# Tuning an antibody Fv against ribosomal protein bL17

The starting design is an antibody Fv modelled against the strands and an adjoining loop of bL17, a protein of the bacterial large ribosomal subunit. All structures and binding effects here are model predictions, and experiments might show something different.

Target: MRHRVKKVKLSRHAEHRNMLIRNLVTALLKHERITTTEAKAKAMRPWVDKVINWAKKGDLSSKRRVFAYLTEKQVAYKIIKEAPERYADRSSGFTRMYRLGPRRGDNAEMALIELVDAKVEAQEEA

Starting design: VH: EVQLVQSGAEVKKPGESLKISCKGSGYTFTSYILGWVRQMPGKGLEWMGIIFPRDSYARYSPSFQGQVTISADKSISTAYLQWSSLKASDTAMYYCARTKDALIPGTALEYWGQGTLVTVSS VL: QSVLTQPPSVSGAPGQRVTISCTGSSSDSEDDYYVHWYQQLPGTAPKLLIYGDDKRPSGVPDRFSGSKSGTSASLAITGLQSEDEADYYCQSFDFIFAAVVFGGGTKLTVL

Backbone model:
């Protein structure tokens, strides 16, 4: 076993973890609430804050960062359009997290994570 | 001793509003999740939703989203289930229940209220 | 939404053993859910009978037992008694919707 193999393994692990977090942030901004492990929810929260703040700023370089980070273009368009007005009064803390308990199979601690102002999914028709 | 005491039976007409209550005692109200369960006459149990009493955050079953409002007043250790406009199909027994483990909604419902019968007829 | 399927009814003679099944129809790959069981005697509120697949709360006789294998859970009642005549519900938790799910219920008749 060599240091180079160890370094490559850590780099690929970090790349995989980064892509997983990017996908979770994209899913959260798309659906406004998701469930995942508590560890993943905690890891994604600062990235949600960064992406929303880039979308709020709305200059060309910030828009490029949003499109580069999110894995779906339509989600990037959505948050860039909504964030300046939707989150005008906040600079952080855009998510809320609730523990759901251990999942049976692997006992992974599960969490619900949502946007602090997550939209109501169902609406009654008059 | 943990108790959940629900408000009394209701007889209503379609289109009327209604708010029923569930008062918790014998435990720290804000440390546990309360749920609401519907049982239509001769039918099984249906989960309606839960509430985290500390911040009044409610989660609804997809079947009940937008149909009812779940709320709490932690100052009097009371949760509520509310309709803005009742339908005849809302005729049922309604139970409140508390989770076994504090603030973890996936655990069992350990304590149950006695139920509130709601009858909606013209 | 997840679905838990129970037989509509089961029956047994006093002293016999009966089982009640609870089968998930989740499109998920796995058995990710603990199963809980409730007894509802006629005209009363449900009572927690088994939690976490196989654990009994204080005061529940050991002739009630729970088990789970894959997507199928089972409640077993040995030494069947006339007061066991009730409706029995299984319940799990759907992590996708953060939602409680009940089975349709099973009516136990003691012959």
């Amino acid at each position: 076993m060599r240091h180079r193999v160890k370094k490559v393994k850590l780099s690929r692990h970090a790349e995989h973890r980064n892509m997983l977090i990017r996908n979770l942030v994209t899913a959260l901004l798309k659906h406004e609430r998701i469930t995942t492990t508590e560890a993943k929810a905690k890891a994604m929260r600062p990235w949600v804050d960064k992406v929303i703040n880039w979308a709020k700023k709305g200059d060309l370089s910030s828009k490029r960062r949003v499109f580069a980070y999110l894995t779906e273009k339509q989600v990037a368009y959505k948050i860039i359009k909504e964030a300046p007005e939707r989150y005008a009064d906040r600079s952080s803390g855009f998510t809320r997290m609730y523990r759901l308990g251990p999942r049976r199979g692997d006992n992974a601690e599960m969490a619900l994570i949502e946007l602090v102002d997550a939209k109501v999914e169902a609406q009654e028709e008059a | 001793e943990v108790q959940l005491v629900q408000s009394g039976a209701e007889v209503k007409k379609p289109g009327e509003s209604l708010k029923i209550s569930c008062k918790g005692s014998g435990y720290t109200f804000t440390s546990y999740i309360l749920g609401w369960v519907r049982q239509m006459p001769g039918k099984g149990l249906e989960w309606m939703g839960i509430i985290f009493p500390r911040d009044s955050y409610a989660r609804y079953s997809p079947s009940f989203q937008g149909q009812v409002t779940i709320s709490a007043d932690k100052s009097i250790s009371t949760a509520y289930l509310q309709w803005s406009s009742l339908k005849a199909s809302d005729t049922a027994m309604y139970y409140c229940a508390r989770t076994k483990d504090a603030l973890i909604p996936g655990t069992a419902l350990e304590y149950w209220g006695q139920g509130t019968l709601v009858t909606v007829s013209s | 939404q997840s679905v838990l399927t129970q037989p509509p009814s089961v029956s047994g003679a006093p002293g016999q053993r009966v089982t009640i099944s609870c089968t998930g129809s989740s499109s998920d790959s796995e058995d990710d859910y603990y199963v809980h069981w409730y007894q509802q005697l006629p005209g009363t509120a449900p009572k927690l009978l088994i939690y976490g697949d196989d654990k009994r709360p204080s005061g529940v006789p050991d002739r009630f037992s729970g088990s789970k294998s894959g997507t199928s859970a089972s409640l077993a009642i040995t030494g069947l008694q006339s007061e066991d005549e009730a409706d029995y519900y299984c319940q799990s938790f759907d992590f996708i919707f953060a939602a409680v799910v009940f089975g349709g219920g099973t009516k136990l008749t003691v012959l």

Antibody residues carry H: (heavy chain) or L: (light chain) and are numbered sequentially along each chain. Unprefixed residues belong to the target.

The heavy chain's second binding loop, CDR-H2, gathers H:Phe52, H:Asp55 and H:Tyr57 around Tyr98. Both CDR3 loops converge on hydrophobic Leu100, through H:Pro105, L:Phe93, L:Phe95 and L:Ala98. In the target loop, Arg104 lies against L:Tyr34, pairs its backbone with that of L:Asp32 and forms a salt bridge with L:Asp53.

Each design is built from, and compared with, the best so far, called the working design.

## Design 1: H:p.Phe52Tyr

Adding a hydroxyl to H:Phe52 is predicted to strengthen binding. The ring still rests on Tyr98, and the hydroxyl makes no evident hydrogen bond to the target. Elsewhere, H:Ile104 gains contact with Arg99 and Leu100, while L:Asp53 loses its packing against Arg104, so the benefit may be indirect. This becomes the working design.

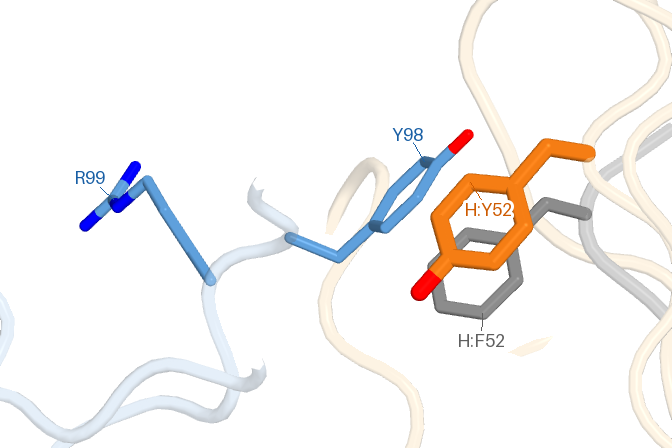
H:p.Phe52Tyr beside Tyr98 and Arg99, with the old side chain gray, the new one orange and target residues blue. Only one of the repeated predictions is pictured each time, with dashes for its possible hydrogen bonds; a bond that most other predictions lack is treated as absent in the text.

## Design 2: L:p.Ile96Phe

With phenylalanine replacing L:Ile96, predicted binding is essentially unchanged. Either side chain only grazes Thr35, so the larger ring apparently finds nothing more to cover. L:Asp32 also stops resting against Arg103. The isoleucine stays.

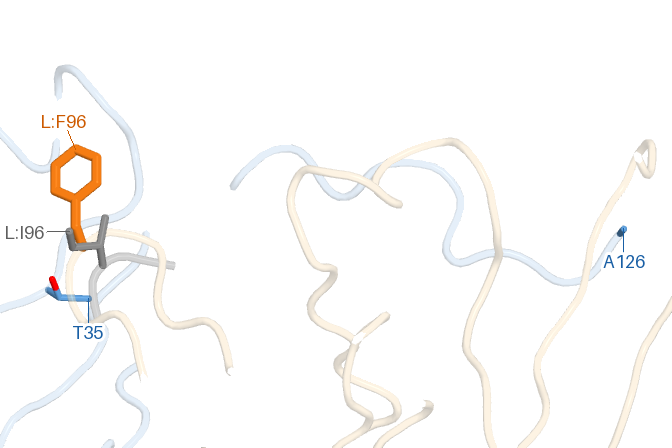
L:p.Ile96Phe with Thr35 and Ala126.

## Design 3: H:p.Ala102Pro, H:p.Leu103Asn, H:p.Gly106Ala

These CDR-H3 mutations give a better predicted binder. H:Ala106 forms a backbone-to-backbone hydrogen bond with Leu100, where glycine had no lasting contact, and L:Asp31 gains a salt bridge to Arg104. Like their predecessors, H:Pro102 stays off the target and H:Asn103 only brushes Arg99.

Proline and alanine allow less backbone freedom than the residues they replace, which may steady the loop, although no single mutation can be credited. All are carried forward.

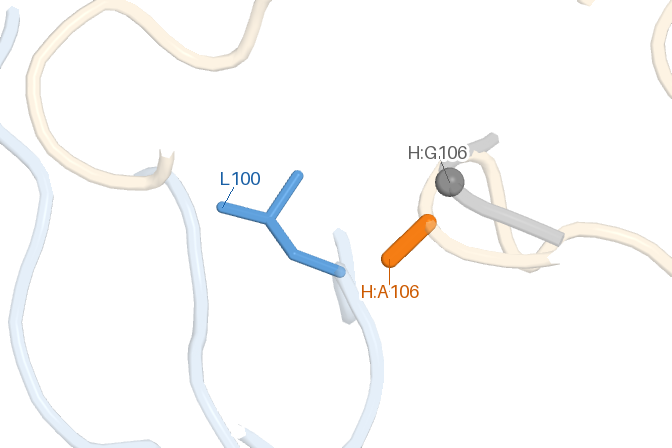
H:p.Gly106Ala beside Leu100.

## Design 4: H:p.Tyr57Trp, L:p.Tyr33Phe, L:p.Phe95Tyr

Together, these aromatic swaps are predicted to weaken binding greatly. In the working design, H:Tyr57 hydrogen-bonds to Glu114, L:Phe95 nestles among Leu100, Gly101, Arg103 and Met110, and L:Tyr33 hardly reaches Arg104. Tryptophan lacks tyrosine's hydroxyl, while L:Tyr95 brings one toward a largely nonpolar patch. Either could be costly, but the variant cannot be placed reliably, so its contacts are unknown. It is set aside.

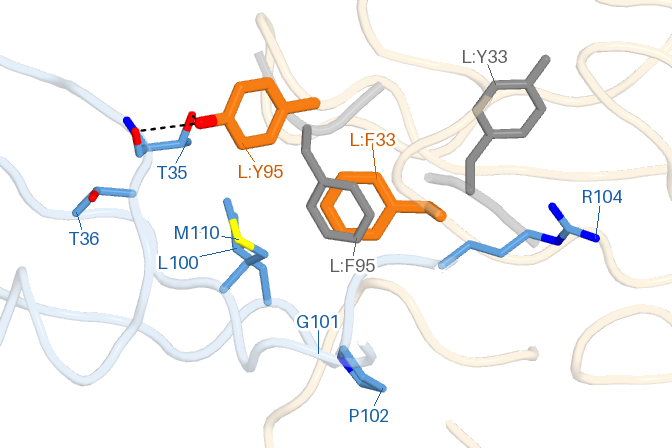
L:p.Phe95Tyr and L:p.Tyr33Phe with target residues including Thr35, Leu100, Arg104 and Met110.

## Design 5: H:p.Ile104Phe, H:p.Ala106Gly, L:p.Ala98Ser

Predicted binding is sharply reduced by this combination, and no dependable pose emerges. H:Ile104, H:Ala106 and L:Ala98 all engage Leu100 in the working design. Added bulk, a looser backbone or a polar group beside that leucine could each be responsible. None of the mutations is kept.

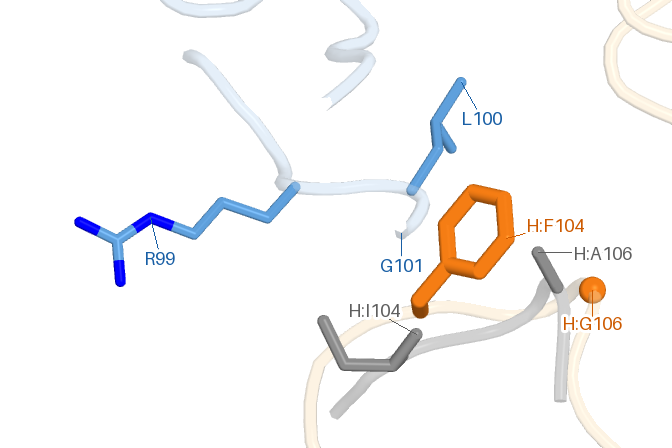
H:p.Ile104Phe and H:p.Ala106Gly overlaid on the earlier design's pose, with Arg99, Leu100 and Gly101.

## Design 6: H:p.Pro105Ala

Replacing H:Pro105 with alanine leaves predicted binding about the same. Proline's packing against Leu100 gives way to a backbone hydrogen bond with Arg99, plausibly because alanine has the amide hydrogen that proline lacks. Leu100 also gains packing from H:Ala106 and loses it from L:Ala98. These exchanges seem to cancel, and the working design stands.

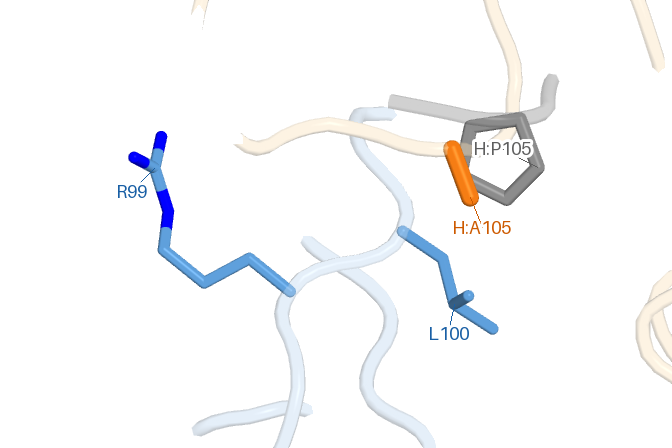
H:p.Pro105Ala with Arg99 and Leu100.

## Design 7: L:p.Phe93Ile

Isoleucine in place of L:Phe93 makes a poorer predicted binder. It still touches Leu100, while L:Tyr34 reaches Pro102 and L:Lys68 gains a hydrogen bond with Arg104, so the contacts do not explain the decline. Perhaps a flat ring covers the leucine better than a branched chain. Phenylalanine is retained.

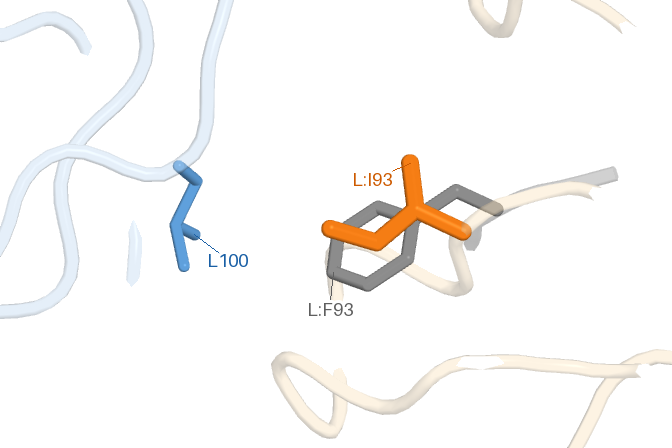
L:p.Phe93Ile beside Leu100.

## Design 8: H:p.Tyr57Ser, L:p.Phe95Leu, L:p.Ile96Leu

This set is predicted to diminish binding severely. H:Ser57 hydrogen-bonds to Tyr98 but gives up tyrosine's bond to Glu114 and its broad packing across the strands. L:Leu95 touches Thr35 and Met110 without reaching Leu100, Gly101 or Arg103, and both mutated light-chain positions lose their backbone hydrogen bonds to Thr35.

The Fv shifts, bringing L:Tyr33 onto Pro102 and Arg103 and breaking the bond between H:Ala106 and Leu100. The lost rings may have helped fix its orientation. The design is dropped.

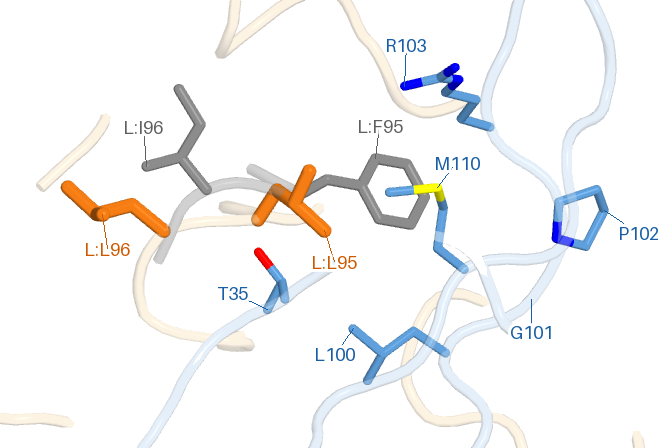
L:p.Phe95Leu and L:p.Ile96Leu with Thr35, Leu100 through Arg103, and Met110.

## Design 9: H:p.Ala58Val, L:p.Tyr34Asn, L:p.Ala98Arg

These mutations yield a far poorer predicted binder, whose position on the target is uncertain. In the working design, H:Ala58 has no stable target contact, L:Tyr34 holds Arg104 and Asn107, and L:Ala98 sits against Leu100. Asparagine may be too short to replace the tyrosine, and a long, charged arginine may fit badly beside the leucine. Nothing is carried forward.

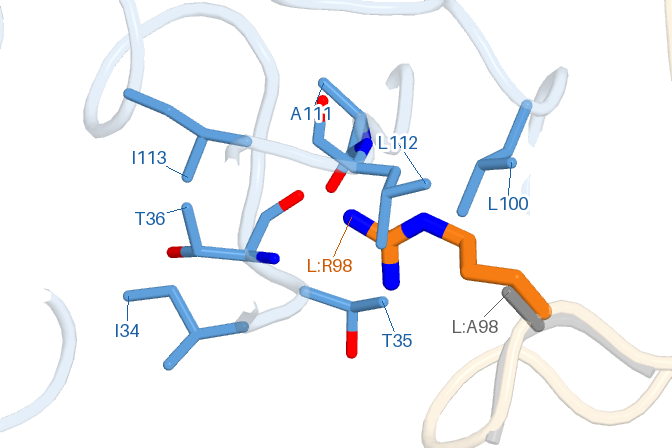
L:p.Ala98Arg overlaid on the earlier design's pose, with target residues including Thr35, Leu100 and Leu112.

## Design 10: H:p.Arg59Asn, L:p.Tyr33Glu, L:p.Asp53Ser

Predicted binding is reduced by these changes of charge. H:Asn59 replaces a like-charge encounter with Arg33 by a hydrogen bond, but no longer touches Leu112. L:Glu33 bonds to the backbone of Arg104, a residue that tyrosine only skimmed.

However, L:Ser53 loses aspartate's salt bridge to Arg104. L:Asp31 loses its bridge too, and L:Asp32 trades its backbone bond for one. Disturbing this network may outweigh the gains, and the working design stays.

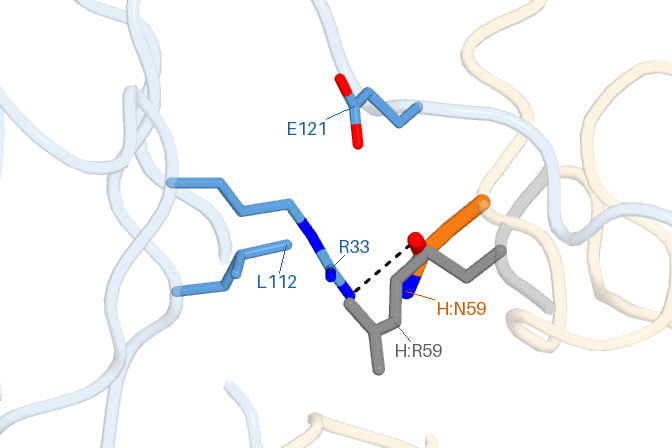
H:p.Arg59Asn with Arg33, Leu112 and Glu121.

## Design 11: H:p.Tyr57His, H:p.Arg59Tyr, L:p.Tyr34Ala

This combination is predicted to weaken binding substantially. The heavy chain remains well engaged: H:His57 covers less of the strands than tyrosine but hydrogen-bonds to Arg96 and Glu114, while H:Tyr59 removes the positive charge near Arg33 and adds contact with Tyr98 and Glu114.

L:Ala34, however, scarcely reaches Arg104 and loses the bond to Asn107, and the L:Asp31 salt bridge disappears. That makes the light-chain mutation a plausible cause, though it is not tested alone. The set is discarded.

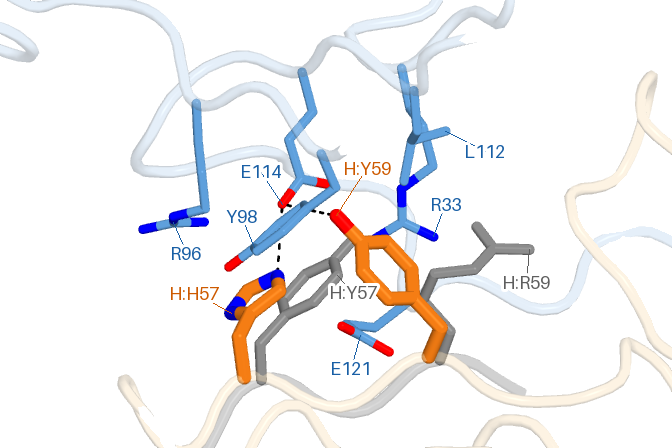
H:p.Tyr57His and H:p.Arg59Tyr with target residues including Arg33, Arg96, Tyr98 and Glu114.

## Design 12: L:p.Asp32Trp, L:p.Phe95Ile, L:p.Ile96Tyr

With these light-chain mutations, predicted binding is greatly reduced. L:Trp32 loses the backbone pairing with Arg104, L:Ile95 touches only Thr35, and L:Tyr96 comes away from the target. The Fv moves, and both the H:Ala106 backbone bond and the L:Asp31 salt bridge break. As in design 8, a shift accompanies an aliphatic replacement for L:Phe95, suggesting that the ring acts as an anchor. The working design is kept.

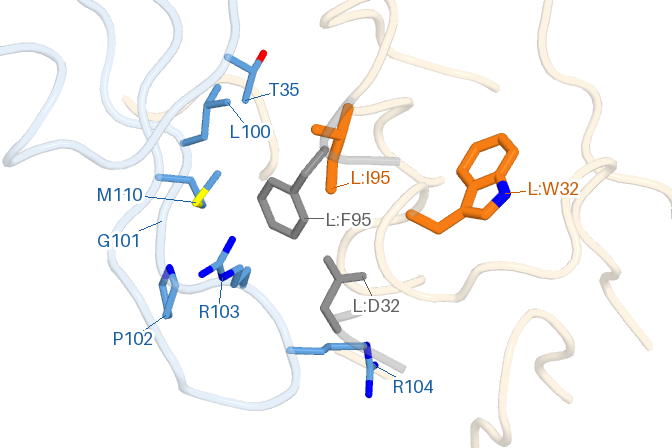
L:p.Phe95Ile and L:p.Asp32Trp with Thr35, Leu100 through Arg104, and Met110.

## Design 13: H:p.Tyr57Leu, H:p.Pro105Gln, L:p.Asp32Ala

These substitutions are predicted to diminish binding. H:Leu57 still lies on Arg96 and Tyr98 but loses Leu112 and Glu114, having no hydroxyl to offer the glutamate. H:Gln105 only brushes Leu100, where proline packed. L:Ala32 keeps the backbone bond with Arg104 but leaves Arg103, and the L:Asp31 salt bridge goes. The cost may be shared among these losses, and the mutations are not adopted.

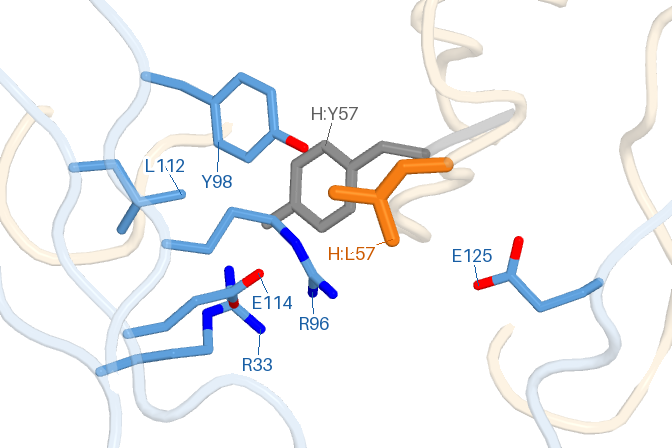
H:p.Tyr57Leu with target residues including Arg96, Tyr98, Leu112 and Glu114.

## Design 14: H:p.Leu34Ile

Exchanging H:Leu34 for its isomer leaves predicted binding practically unchanged. Neither residue makes lasting contact with the target from this CDR-H1 position, which fits the neutral result. Leucine remains.

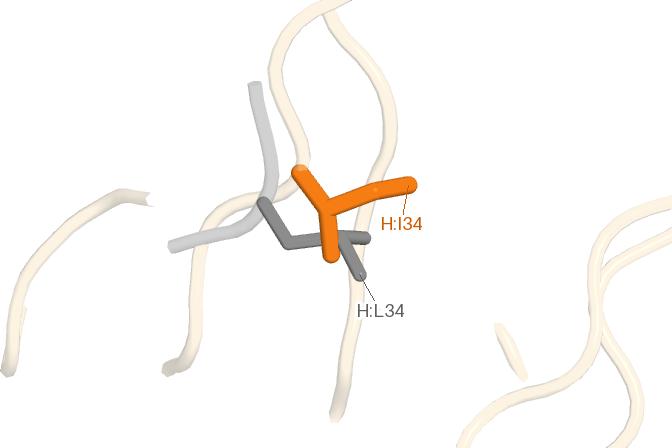
H:p.Leu34Ile, with no target residue near enough to draw.

## Design 15: H:p.Arg54Ser, H:p.Pro105Ala, L:p.Val100Thr

Predicted binding is improved by this set. H:Ala105 bonds to the backbone of Arg99 while preserving proline's contact with Leu100. L:Tyr34 adds contact with Pro102, and L:Lys68 a hydrogen bond with Arg104.

The other mutated positions have no persistent target contact before or after. Yet H:p.Pro105Ala alone is neutral in design 6, so one or both probably contribute, perhaps by adjusting loop shape or removing positive charge near an arginine-rich surface. All are carried forward.

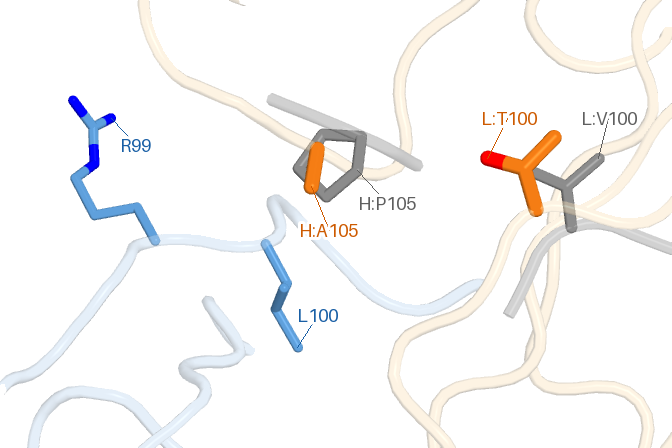
H:p.Pro105Ala and L:p.Val100Thr with Arg99 and Leu100.

## The final design

Design 15 is the best overall, combining H:p.Phe52Tyr, H:p.Arg54Ser, H:p.Ala102Pro, H:p.Leu103Asn, H:p.Pro105Ala, H:p.Gly106Ala and L:p.Val100Thr. It is a far better predicted binder than the starting design, with an interface modelled at moderate confidence.

Final sequence: VH: EVQLVQSGAEVKKPGESLKISCKGSGYTFTSYILGWVRQMPGKGLEWMGIIYPSDSYARYSPSFQGQVTISADKSISTAYLQWSSLKASDTAMYYCARTKDPNIAATALEYWGQGTLVTVSS VL: QSVLTQPPSVSGAPGQRVTISCTGSSSDSEDDYYVHWYQQLPGTAPKLLIYGDDKRPSGVPDRFSGSKSGTSASLAITGLQSEDEADYYCQSFDFIFAATVFGGGTKLTVL

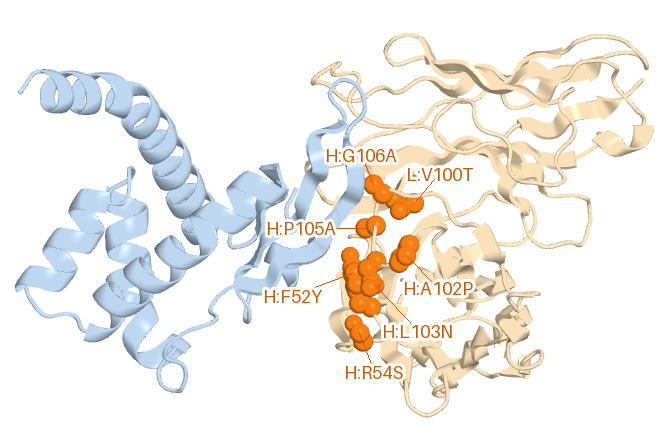
The whole final complex, with the target pale blue, the binder pale orange and side chains that differ from the start as orange spheres.

## What bL17 wants from a binder

Around Leu100, the predictions favor nonpolar rings at L:Phe93 and L:Phe95, with small H:Ala105 and H:Ala106 pairing their backbones with Arg99 and Leu100. Around Tyr98, they favor H:Tyr52 and H:Tyr57, the latter also bonding to Glu114. At Arg104, they favor the ring of L:Tyr34, the backbone of L:Asp32 and the negative charges of L:Asp31 and L:Asp53.

They argue against shrinking these rings, removing acidic partners from Arg104 or placing polar or bulky residues at L:Ala98. Among these warnings, only the one for L:Phe93 rests on an isolated mutation. The predicted gains come from keeping the aromatic contacts while making modest changes in the loops around them.